# Reshaping a nanobody surface against a RelE/ParE-family toxin

The target is a type II toxin-antitoxin system RelE/ParE family toxin from Bacteroidota.

Target sequence: MKREIRLSKRAMQKLDSLLVYLEEEWSTKVKYEFVQKLDKSLKQIQKLPDSFPESEKIRGLRKCVVTKQTTVFYRYSEATIDVVTIFDNRKNPKSLKKETKE

Starting nanobody (the binder): QVQLVETGGGLVQAGGSLRLSCAASGNKNHLDIWGWYRQAPGKQRELVAAITLRGYSAYADSVQGRFTISRDNAKNAVYLQMNSLTPEDTAVYFCNARLGFSIGSKSTNDYWGQGTQVTVSS

Here is the predicted structure of the unmutated complex.
Amino acid sequence: MKREIRLSKRAMQKLDSLLVYLEEEWSTKVKYEFVQKLDKSLKQIQKLPDSFPESEKIRGLRKCVVTKQTTVFYRYSEATIDVVTIFDNRKNPKSLKKETKE
Amino acid sequence: QVQLVETGGGLVQAGGSLRLSCAASGNKNHLDIWGWYRQAPGKQRELVAAITLRGYSAYADSVQGRFTISRDNAKNAVYLQMNSLTPEDTAVYFCNARLGFSIGSKSTNDYWGQGTQVTVSS
């Protein structure tokens, strides 16, 4: 039985912005290569959700490095993988504090 | 140019179900994210659900567990299965689809349908 992968509204918004950025500032090819890497990473989280390290900066979250620039932050239950946010350091290094501030 | 057409709205009793469909026509290359939004009278349009090209979804808290978004890439369509409906779900539901870029482009990131009315009676 596989856990359902769910994105928060924030994670979906971050992904949307990142895809626009990759398309506009790089290329359609780079965007799709990233989509492929993200999909692979999410599948690995789904398979072994406790194999990725806990975030030092964000209590209660685990992190999965997708690329040098992009990290997925998530938590999980018996039924779901909940992607809380997606961070990309190319846009604004200050935004991580904002996205994870609670 | 992309045109989006919603179907499946209507009147349903509380506790009931509806399935909304949205079909896209025109040039649909690089449609990255599809979404359903809703707007009740006197309220702002709000996100209900969104789904990525690879099938990953997000939901508003108010519909989590009751609504399911899905897509059929072969038919260029997206669906919203709405279960356990309550009067608070009454709204015009809009389909949205996004292209992957907009800087320096004549097209926007957003395409919107005309909306379909969903009315949930108590």
């Amino acid at each position: 039985m596989k856990r359902e992968i769910r994105l928060s509204k924030r994670a979906m918004q971050k992904l949307d912005s990142l895809l626009v950025y990759l398309e506009e500032e790089w290329s359609t090819k780079v965007k799709y290569e990233f989509v492929q890497k993200l999909d692979k990473s999410l599948k690995q989280i789904q398979k072994l959700p406790d194999s990725f390290p806990e975030s030092e900066k964000i209590r209660g979250l685990r992190k999965c490095v997708v690329t040098k620039q992009t990290t997925v932050f998530y938590r999980y239950s018996e039924a779901t993988i909940d992607v809380v946010t997606i961070f990309d350091n190319r846009k604004n290094p200050k935004s991580l504090k904002k996205e994870t501030k609670e | 140019q992309v045109q989006l057409v919603e179907t499946g709205g209507g009147l349903v009793q509380a506790g009931g179900s509806l399935r909304l469909s949205c079909a896209a026509s025109g040039n649909k290359n690089h449609l990255d994210i599809w979404g359903w939004y809703r707007q009740a009278p006197g309220k702002q349009r709000e996100l209900v659900a969104a789904i990525t090209l690879r099938g990953y979804s997000a939901y508003a808290d108010s519909v989590q567990g009751r609504f399911t978004i899905s897509r059929d890439n072969a038919k260029n369509a997206v669906y919203l299965q709405m279960n356990s409906l309550t009067p608070e779900d009454t709204a015009v539901y809009f389909c949205n689809a996004r292209l992957g870029f907009s800087i320096g482009s004549k097209s926007t990131n957003d395409y919107w349908g005309q909306g379909t009315q969903v009315t949930v009676s108590s």

The structures and the outcomes described here all come from computation; none was measured in an experiment.

## Round 1: Tyr56Phe, Phe101Met and Asn109Pro

The starting design served as the first reference. Its Tyr56, in CDR2, packed against the target's Ile5, Asp39 and Leu42 and hydrogen-bonded to Asp39. Phe101, in CDR3, lay against the target's Glu23 and Glu24, while Asn109 had no lasting contact. This round replaced all three.

The set is expected to reduce affinity sharply, so the reference was unchanged. The model gave no reliable placement for the variant, leaving its contacts unknown. One plausible factor is that phenylalanine lacks the hydroxyl group tyrosine can use for hydrogen bonding, though the other two substitutions may share the blame.

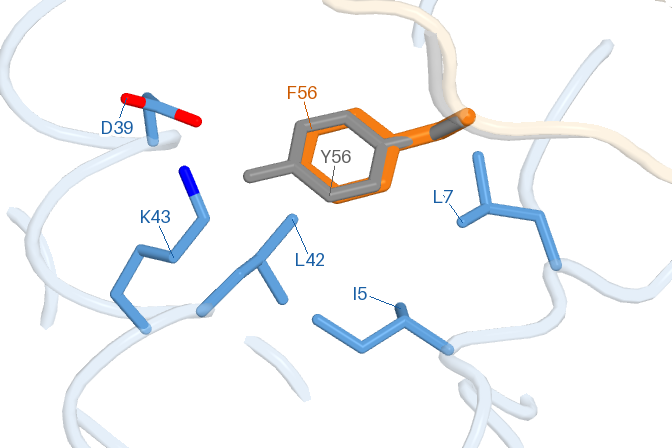
Tyr56Phe modelled onto the earlier design's pose, with the old side chain in gray, the new one in orange and target residues including Ile5, Asp39 and Leu42 in blue. Each close-up shows one of several predicted models, with close polar atoms joined by dashes; some don't hold up in repeat predictions, and the text doesn't count them.

## Round 2: Ala50Asp, Thr52Leu and Ser57Thr

These three CDR2 positions sat close together. Ala50 and Thr52 both packed on the target's Met12, a helical residue, and Ser57 formed a backbone-to-backbone hydrogen bond with Leu7 on a target strand.

The predicted effect is strongly negative, and the starting design remained the reference. Again the binding pose was too uncertain to read. Aspartate at 50 would put a negative charge beside the apolar Met12, a likely handicap, but the round cannot separate it from its two companions.

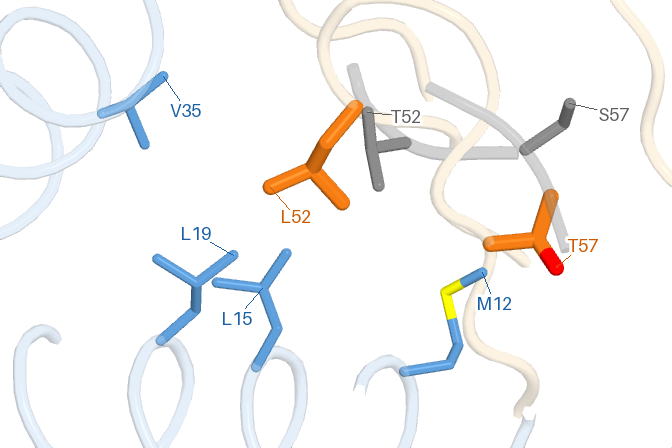
Thr52Leu and Ser57Thr, with the target's Met12, Leu15, Leu19 and Val35.

## Round 3: Ala50Trp and Ile51Met

Ala50 was changed again, this time to a large aromatic residue. Its neighbor Ile51 made only slight contact with the target's Met12 and became methionine.

A large loss of affinity is predicted, and the reference stood. No dependable pose emerged. Tryptophan is far bulkier than alanine, and the space facing Met12 may not accommodate it.

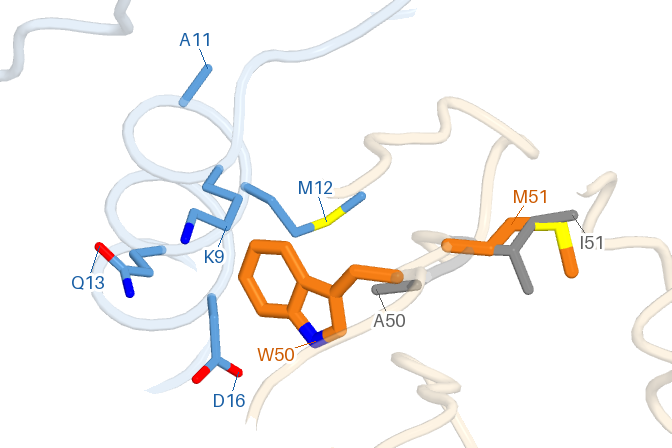
Ala50Trp and Ile51Met modelled onto the earlier design's pose, near the target's Met12, Gln13 and Asp16.

## Round 4: His30Trp, Ser57Trp and Ala58Lys

His30, in CDR1, packed on the target's Tyr32 and hydrogen-bonded to it. Ser57 held its backbone pairing with Leu7, and Ala58 packed on Leu7 and Met12.

This combination, too, is expected to reduce affinity greatly, and it was not carried forward. The model could not place it with confidence. All three new side chains are much larger than, or differently charged from, those they replaced; the long, positively charged lysine seems a poor match for the apolar surroundings of Ala58, but no single change can be isolated.

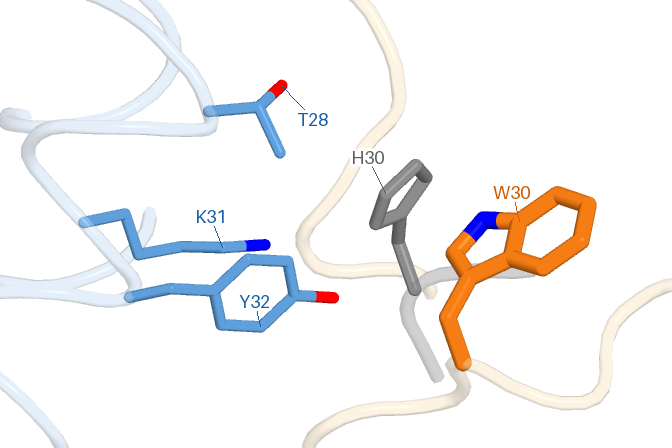
His30Trp modelled onto the earlier design's pose, beside the target's Thr28, Lys31 and Tyr32.

## Round 5: Ser57Val, Ala58Ile and Phe101Leu

Here the same two CDR2 neighbors, one paired with Leu7 and the other packed on Leu7 and Met12, received branched apolar side chains. Phe101, against Glu23 and Glu24, became leucine.

The predicted effect is negative and large, so the starting design was still the reference. With no trustworthy pose, the new contacts cannot be described. Isoleucine is apolar, like alanine, which suggests that its added bulk at 58 could be the difficulty.

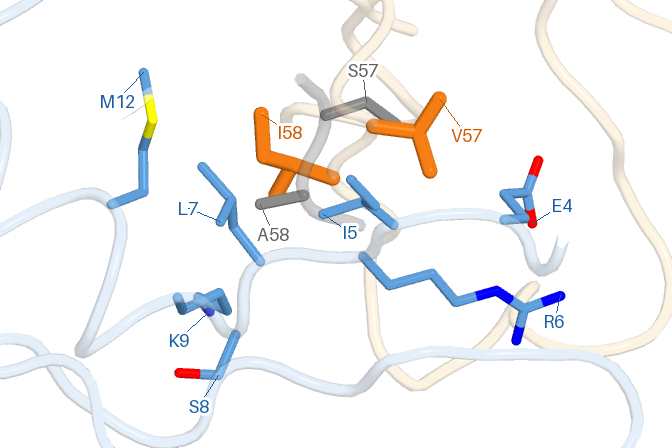
Ser57Val and Ala58Ile, with target residues including Leu7, Ser8 and Met12.

## Round 6: Ser57Thr, Ile103Arg and Lys106Arg

Ser57 still contributed its backbone hydrogen bonds to Leu7. Ile103 and Lys106, both in CDR3, had no steady contact with the target.

This set is expected to enhance affinity by a wide margin. It became the new reference, with all three substitutions carried forward. Thr57 kept the backbone pairing with Leu7, Arg103 lightly touched the target's Glu24, and Arg106 formed a salt bridge with Glu25. Positive charge facing these acidic residues probably helped, although the three contributions were not tested apart.

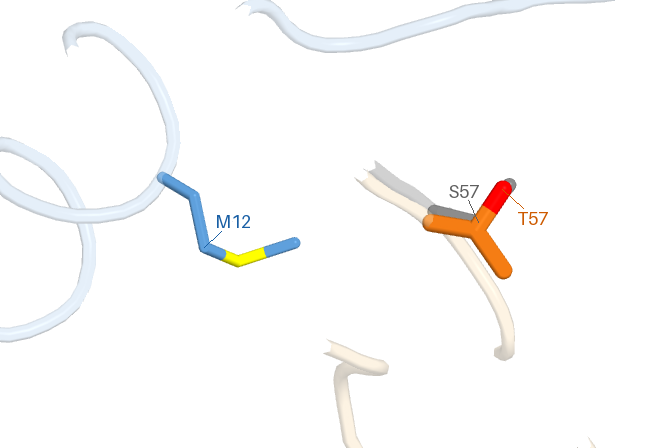
Ser57Thr, with the target's Met12.

## Round 7: Asp32Glu and Ala50Trp

In the new reference, Asp32 of CDR1 packed on the target's Lys31 and formed a salt bridge with it. Ala50 still rested on Met12.

A marked drop in affinity is predicted, and the round 6 design stayed in place. The pose could not be resolved. Glutamate preserves the negative charge, so the bulk of Trp50 is the more obvious suspect, without being proven the cause.

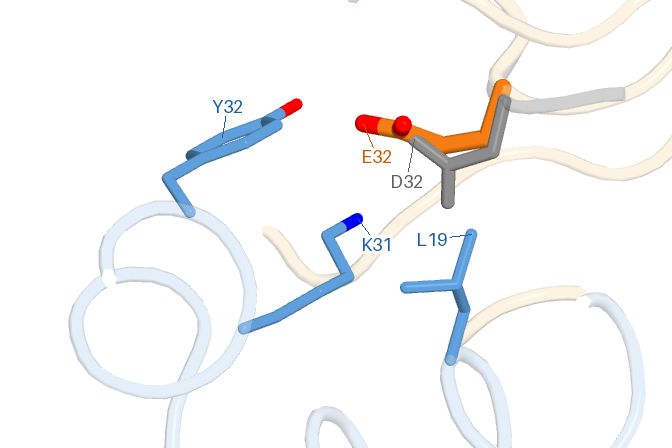
Asp32Glu modelled onto the earlier design's pose, with the target's Leu19, Lys31 and Tyr32.

## Round 8: Tyr56Trp, Ala58Ser and Ser105Gly

Tyr56 now packed on Ile5, Leu7, Asp39 and Leu42 and kept its hydrogen bond to Asp39. Ala58 touched Leu7 and Met12, and Ser105 had no steady contact.

The predicted effect is strongly negative, leaving the reference as it was. This time the contacts could be read. Trp56 reached Leu15 and Leu38 as well as the residues Tyr56 had touched, but the hydrogen bond to Asp39 was gone. The Ser58 side chain gained a hydrogen bond to the backbone of Leu7, Gly105 touched nothing, and the binder's Leu47 lost its packing on Lys9. Wider apolar contact apparently did not make up for the lost polar one.

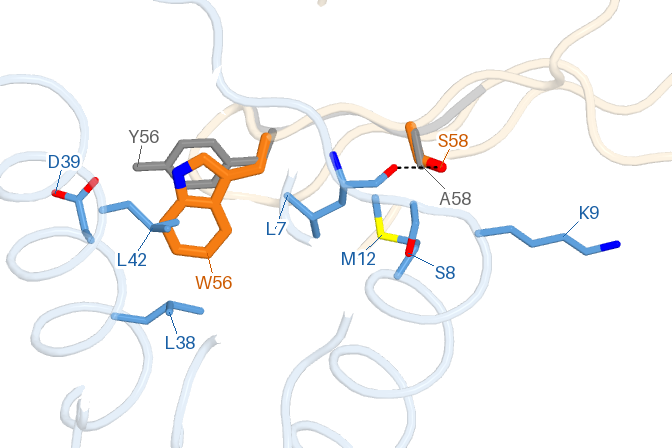
Tyr56Trp and Ala58Ser, with target residues including Leu7, Met12, Leu38 and Asp39.

## Round 9: Asp32Glu, Gly104Ala and Thr108Ile

Asp32 was again lengthened by one carbon, this time without a change at 50. Gly104 had no steady contact, and Thr108 only grazed the target's Glu24.

Affinity is expected to fall substantially, and the reference held. Glu32 retained the salt bridge with Lys31 but no longer packed on it. Ile108 packed on Val20, Ala104 remained without contact, and Ile33 lost its packing on Leu19. These modest shifts do not fully explain so large a predicted penalty.

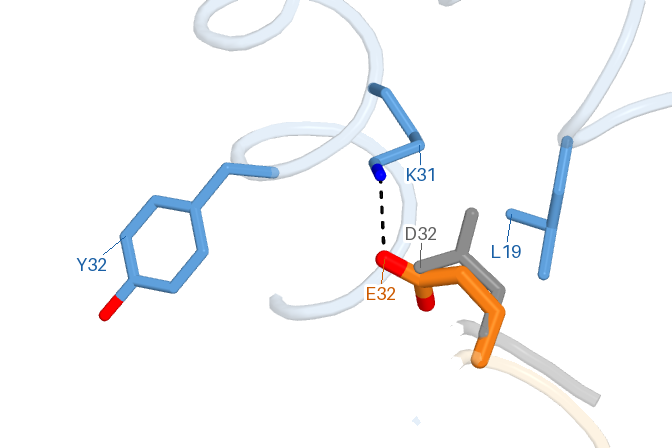
Asp32Glu, with the target's Leu19, Lys31 and Tyr32.

## Round 10: Arg54Lys and Gly100Arg

Arg54, in CDR2, packed on the target's Val35 and Asp39 and formed a salt bridge with Asp39. Gly100, in CDR3, made slight contact with Glu23 and Lys31.

The predicted effect is positive, a clear gain though less dramatic than that of round 6. Both substitutions joined the reference. Lys54 kept the packing and exchanged the salt bridge for a hydrogen bond to Gln36, while Arg100 packed on Val20 and Glu23. The new positive charge beside Glu23 is a reasonable explanation, but the pair was tested only together.

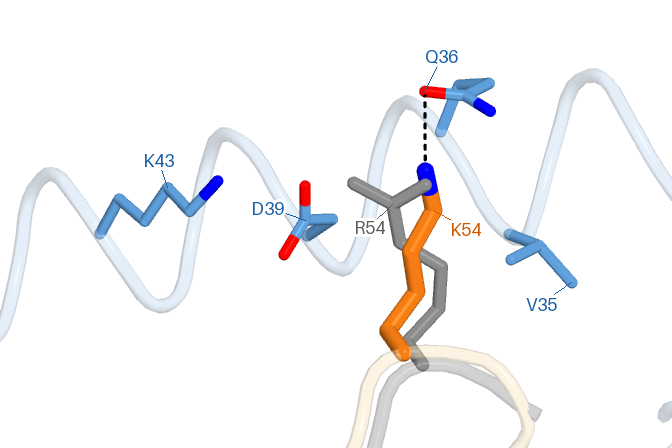
Arg54Lys, with the target's Val35, Gln36, Asp39 and Lys43.

## Round 11: Tyr56Trp and Ala58Val

In the updated reference, Tyr56 packed on Ile5, Asp39 and Leu42, with its hydrogen bond to Asp39 intact. Ala58 still packed on Leu7 and Met12.

This pair is expected to reduce affinity severely and was dropped. Trp56 added contacts with Leu7, Leu15 and Leu38 but lost the hydrogen bond, and Val58 kept only Met12. Lys54 gained a salt bridge with Asp39, and Thr57 gained hydrogen bonds to Glu4 and Ile5. Against that, Asp32 no longer packed on Lys31, nor Ile33 on Leu15 and Leu19. The gains in CDR2 seem to have come at the expense of CDR1.

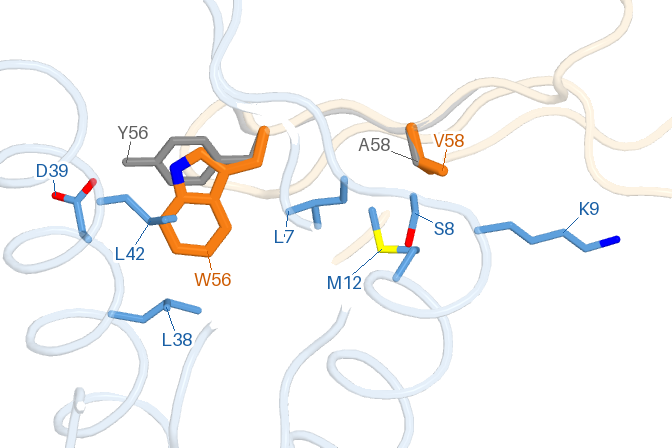
Tyr56Trp and Ala58Val, with target residues including Leu7, Met12, Leu38 and Asp39.

## Round 12: Ala58Val and Phe101Leu

Valine was tried at 58 with Tyr56 left alone. By now Phe101 had no steady contact with the target.

A large negative effect is predicted, so the round 10 design remained the reference. Yet Val58 packed on Leu7, Ser8, Lys9 and Met12, more than alanine had. Tyr56 also gained Leu7, the backbone of Asn29 gained a hydrogen bond to Tyr32, and Leu101 touched nothing. The contacts do not account for this result.

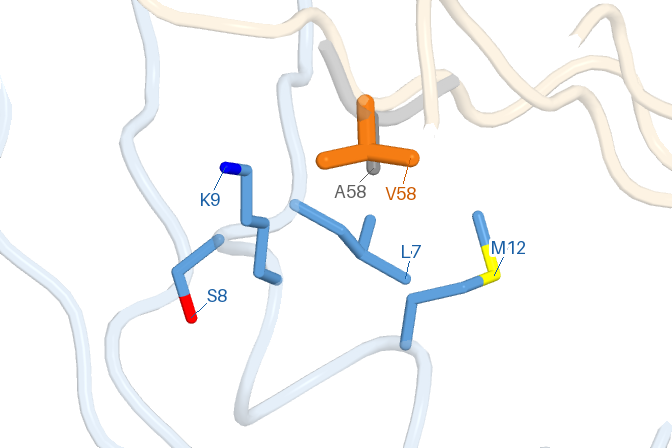
Ala58Val, with the target's Leu7, Ser8, Lys9 and Met12.

## Round 13: Tyr56Trp, Ala58Val and Ser105Leu

The pair from round 11 returned with a leucine at 105, where serine had no steady contact. As before, Tyr56 bridged to Asp39 by a hydrogen bond and Ala58 packed on Leu7 and Met12.

Affinity is again expected to drop heavily, and nothing was carried forward. Trp56 gained Leu7, Leu15 and Leu38 and lost the hydrogen bond; Val58 packed on Leu7, Lys9 and Met12; Leu105 found no partner. Lys54 and Thr57 made the same gains as in round 11, while Asp32 lost its packing on Lys31 and Ile33 lost Met12 and Leu15. Weakened apolar contact at Ile33 may be part of the cost.

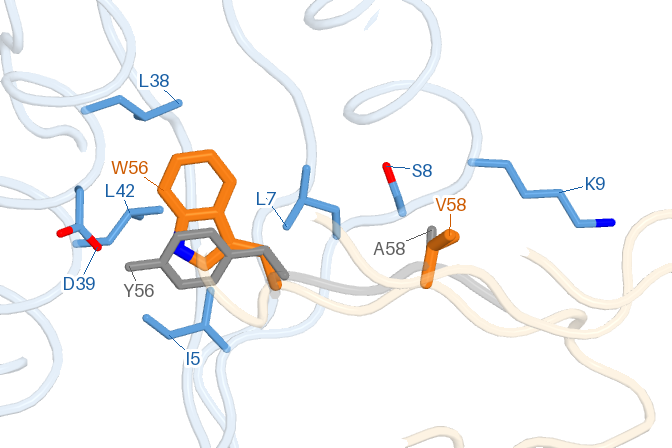
Tyr56Trp and Ala58Val, with target residues including Ile5, Lys9, Leu38 and Asp39.

## Round 14: Tyr56Trp and Asp110His

This round tested Trp56 with Ala58 retained. Tyr56 had its usual packing and hydrogen bond, and Asp110, in CDR3, had no steady contact.

The predicted effect is negative, plainly so but milder than in the rounds just before, and the reference stood. Trp56 again spread over Leu7, Leu15 and Leu38 without a hydrogen bond to Asp39. Lys54 formed a salt bridge with Asp39, Arg98 gained packing on Val20, His110 brushed Asp16, and Ile33 lost Leu15. Losing the tyrosine's hydrogen bond remains a consistent explanation, with His110 as a possible contributor.

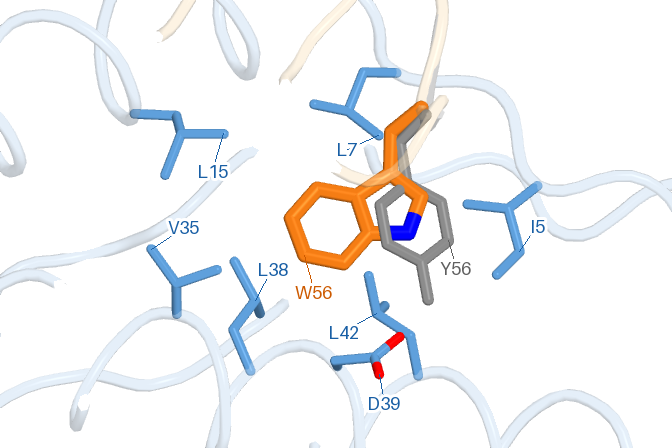
Tyr56Trp, with target residues including Ile5, Leu15, Leu38 and Asp39.

## Round 15: Ile33Leu and Tyr56Trp

Ile33, in CDR1, packed on four target residues: Met12, Leu15, Asp16 and Leu19. It was replaced by its isomer, leucine, alongside Trp56.

The pair is expected to reduce affinity greatly, and the reference was kept. Leu33 retained only a faint contact with Asp16. Trp56 packed on Leu15, Val35, Leu38, Asp39 and Leu42, and Lys54 gained its salt bridge with Asp39. Packing was lost between Asp32 and Lys31, Leu47 and Lys9, and Arg98 and Asp16. The loss of apolar contact at 33 probably mattered, even though leucine is just as apolar as isoleucine.

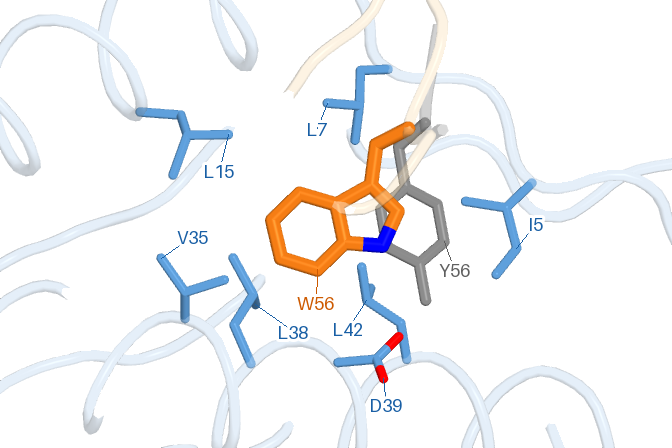
Tyr56Trp, with target residues including Leu15, Val35, Leu38 and Asp39.

## Round 16: Tyr56Trp, Ala58Val and Gly104Arg

The 56 and 58 pair appeared once more, now with an arginine in place of Gly104, which had no steady contact. Tyr56 and Ala58 began with the same contacts as in round 13.

The predicted effect is sharply negative, and the reference did not change. Arg104 barely reached Glu24. Trp56 gained its familiar apolar contacts and lost the hydrogen bond, and Val58 packed on Lys9 and Met12 but not Leu7. Lys54 gained a salt bridge with Asp39 and Thr57 a hydrogen bond to Glu4, while Asp32 lost Lys31 and Ile33 lost Leu15 and Leu19. An added positive charge with so little contact evidently could not offset the other changes.

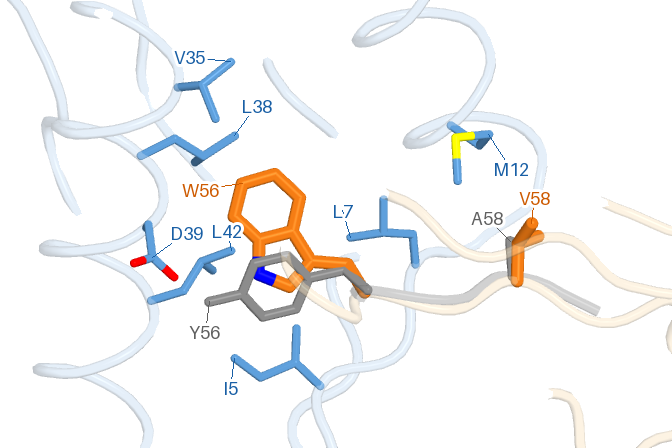
Tyr56Trp and Ala58Val, with target residues including Leu7, Met12, Leu38 and Asp39.

## Round 17: Tyr56Val and Arg100Lys

Tyr56 was replaced by a small aliphatic residue, and Arg100, which packed on Val20 and Glu23, by lysine.

A large loss of affinity is predicted, and the round 10 design stayed the reference. No reliable pose was obtained. Valine offers neither an aromatic ring nor a hydroxyl group, which probably hurt, while Lys100 at least preserved the positive charge.

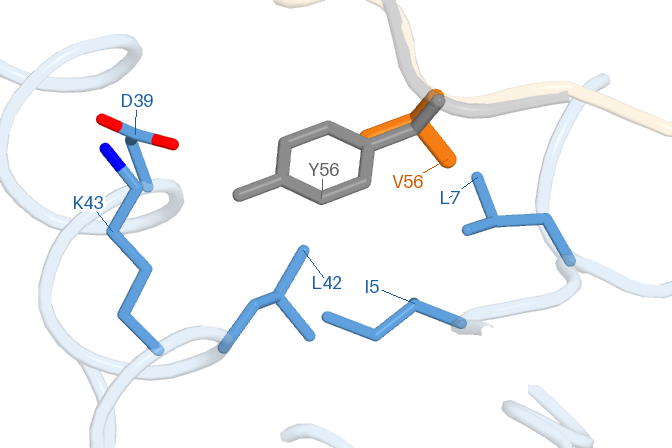
Tyr56Val modelled onto the earlier design's pose, with target residues including Ile5, Asp39 and Leu42.

## Round 18: Ala50Trp and Asn109Tyr

Tryptophan returned at 50, where alanine packed on Met12. Asn109 had no steady contact.

The predicted effect is strongly negative, and the substitutions were not adopted. Trp50 packed on Met12 and Gln13, and Tyr109 touched nothing, but Ile33 lost both Met12 and Leu15. The larger side chain may have crowded out its neighbor.

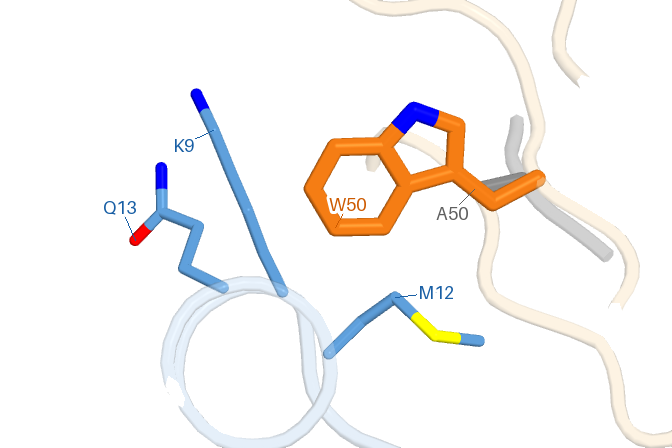
Ala50Trp, with the target's Lys9, Met12 and Gln13.

## The final design

The best design overall was the one from round 10, which is predicted to bind far more strongly than the starting nanobody. It carries Arg54Lys, Ser57Thr, Gly100Arg, Ile103Arg and Lys106Arg.

Final nanobody: QVQLVETGGGLVQAGGSLRLSCAASGNKNHLDIWGWYRQAPGKQRELVAAITLKGYTAYADSVQGRFTISRDNAKNAVYLQMNSLTPEDTAVYFCNARLRFSRGSRSTNDYWGQGTQVTVSS

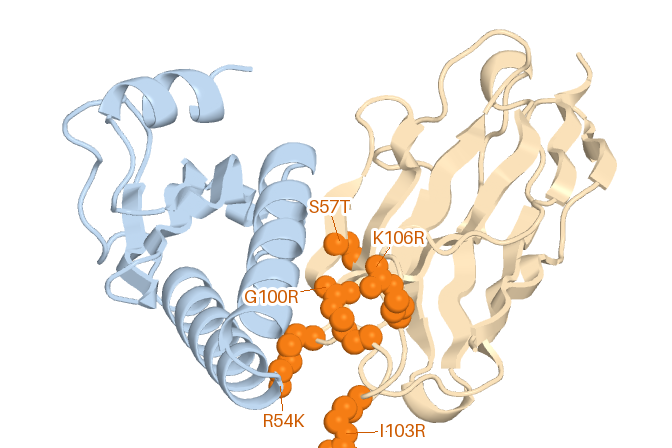
The whole final complex, with the target in pale blue, the binder in pale orange and the side chains that differ from the start as orange spheres.

## What this target wants from a binder

The predictions favor a compact apolar center with charged and polar contacts around it. At the center, Ile33 packs on the target's Met12, Leu15, Asp16 and Leu19, while Ala50, Thr52 and Ala58 lie against Met12. Small side chains are favored at 50 and 58: every replacement tried there was predicted to be harmful, although always in company with other changes. Leucine at 33 also fared poorly, alongside Trp56.

Position 56 calls for tyrosine, which combines packing on Ile5 and Leu42 with a hydrogen bond to Asp39. Phenylalanine, tryptophan and valine all came with predicted losses, and tryptophan's broader apolar contact never restored that bond. Next to it, Lys54 suits Val35, Asp39 and Gln36, and Thr57 keeps the backbone pairing with Leu7. Threonine at 57 failed in one combination and succeeded in another, so its own effect is unsettled.

Charge should complement the target. Asp32 pairs with Lys31, and glutamate was no substitute in either combination tested. Arg98 pairs with Asp16, and arginines at 100, 103 and 106 face a stretch rich in glutamate. Their arrival coincided with the predicted gains, but none was tested alone, and Arg104 brought no rescue.

What to avoid, then, is bulk against Met12, the loss of tyrosine's hydrogen bond at 56, and any change that loosens Ile33. Added contacts are not enough by themselves: several variants gained them and were still predicted to bind less well.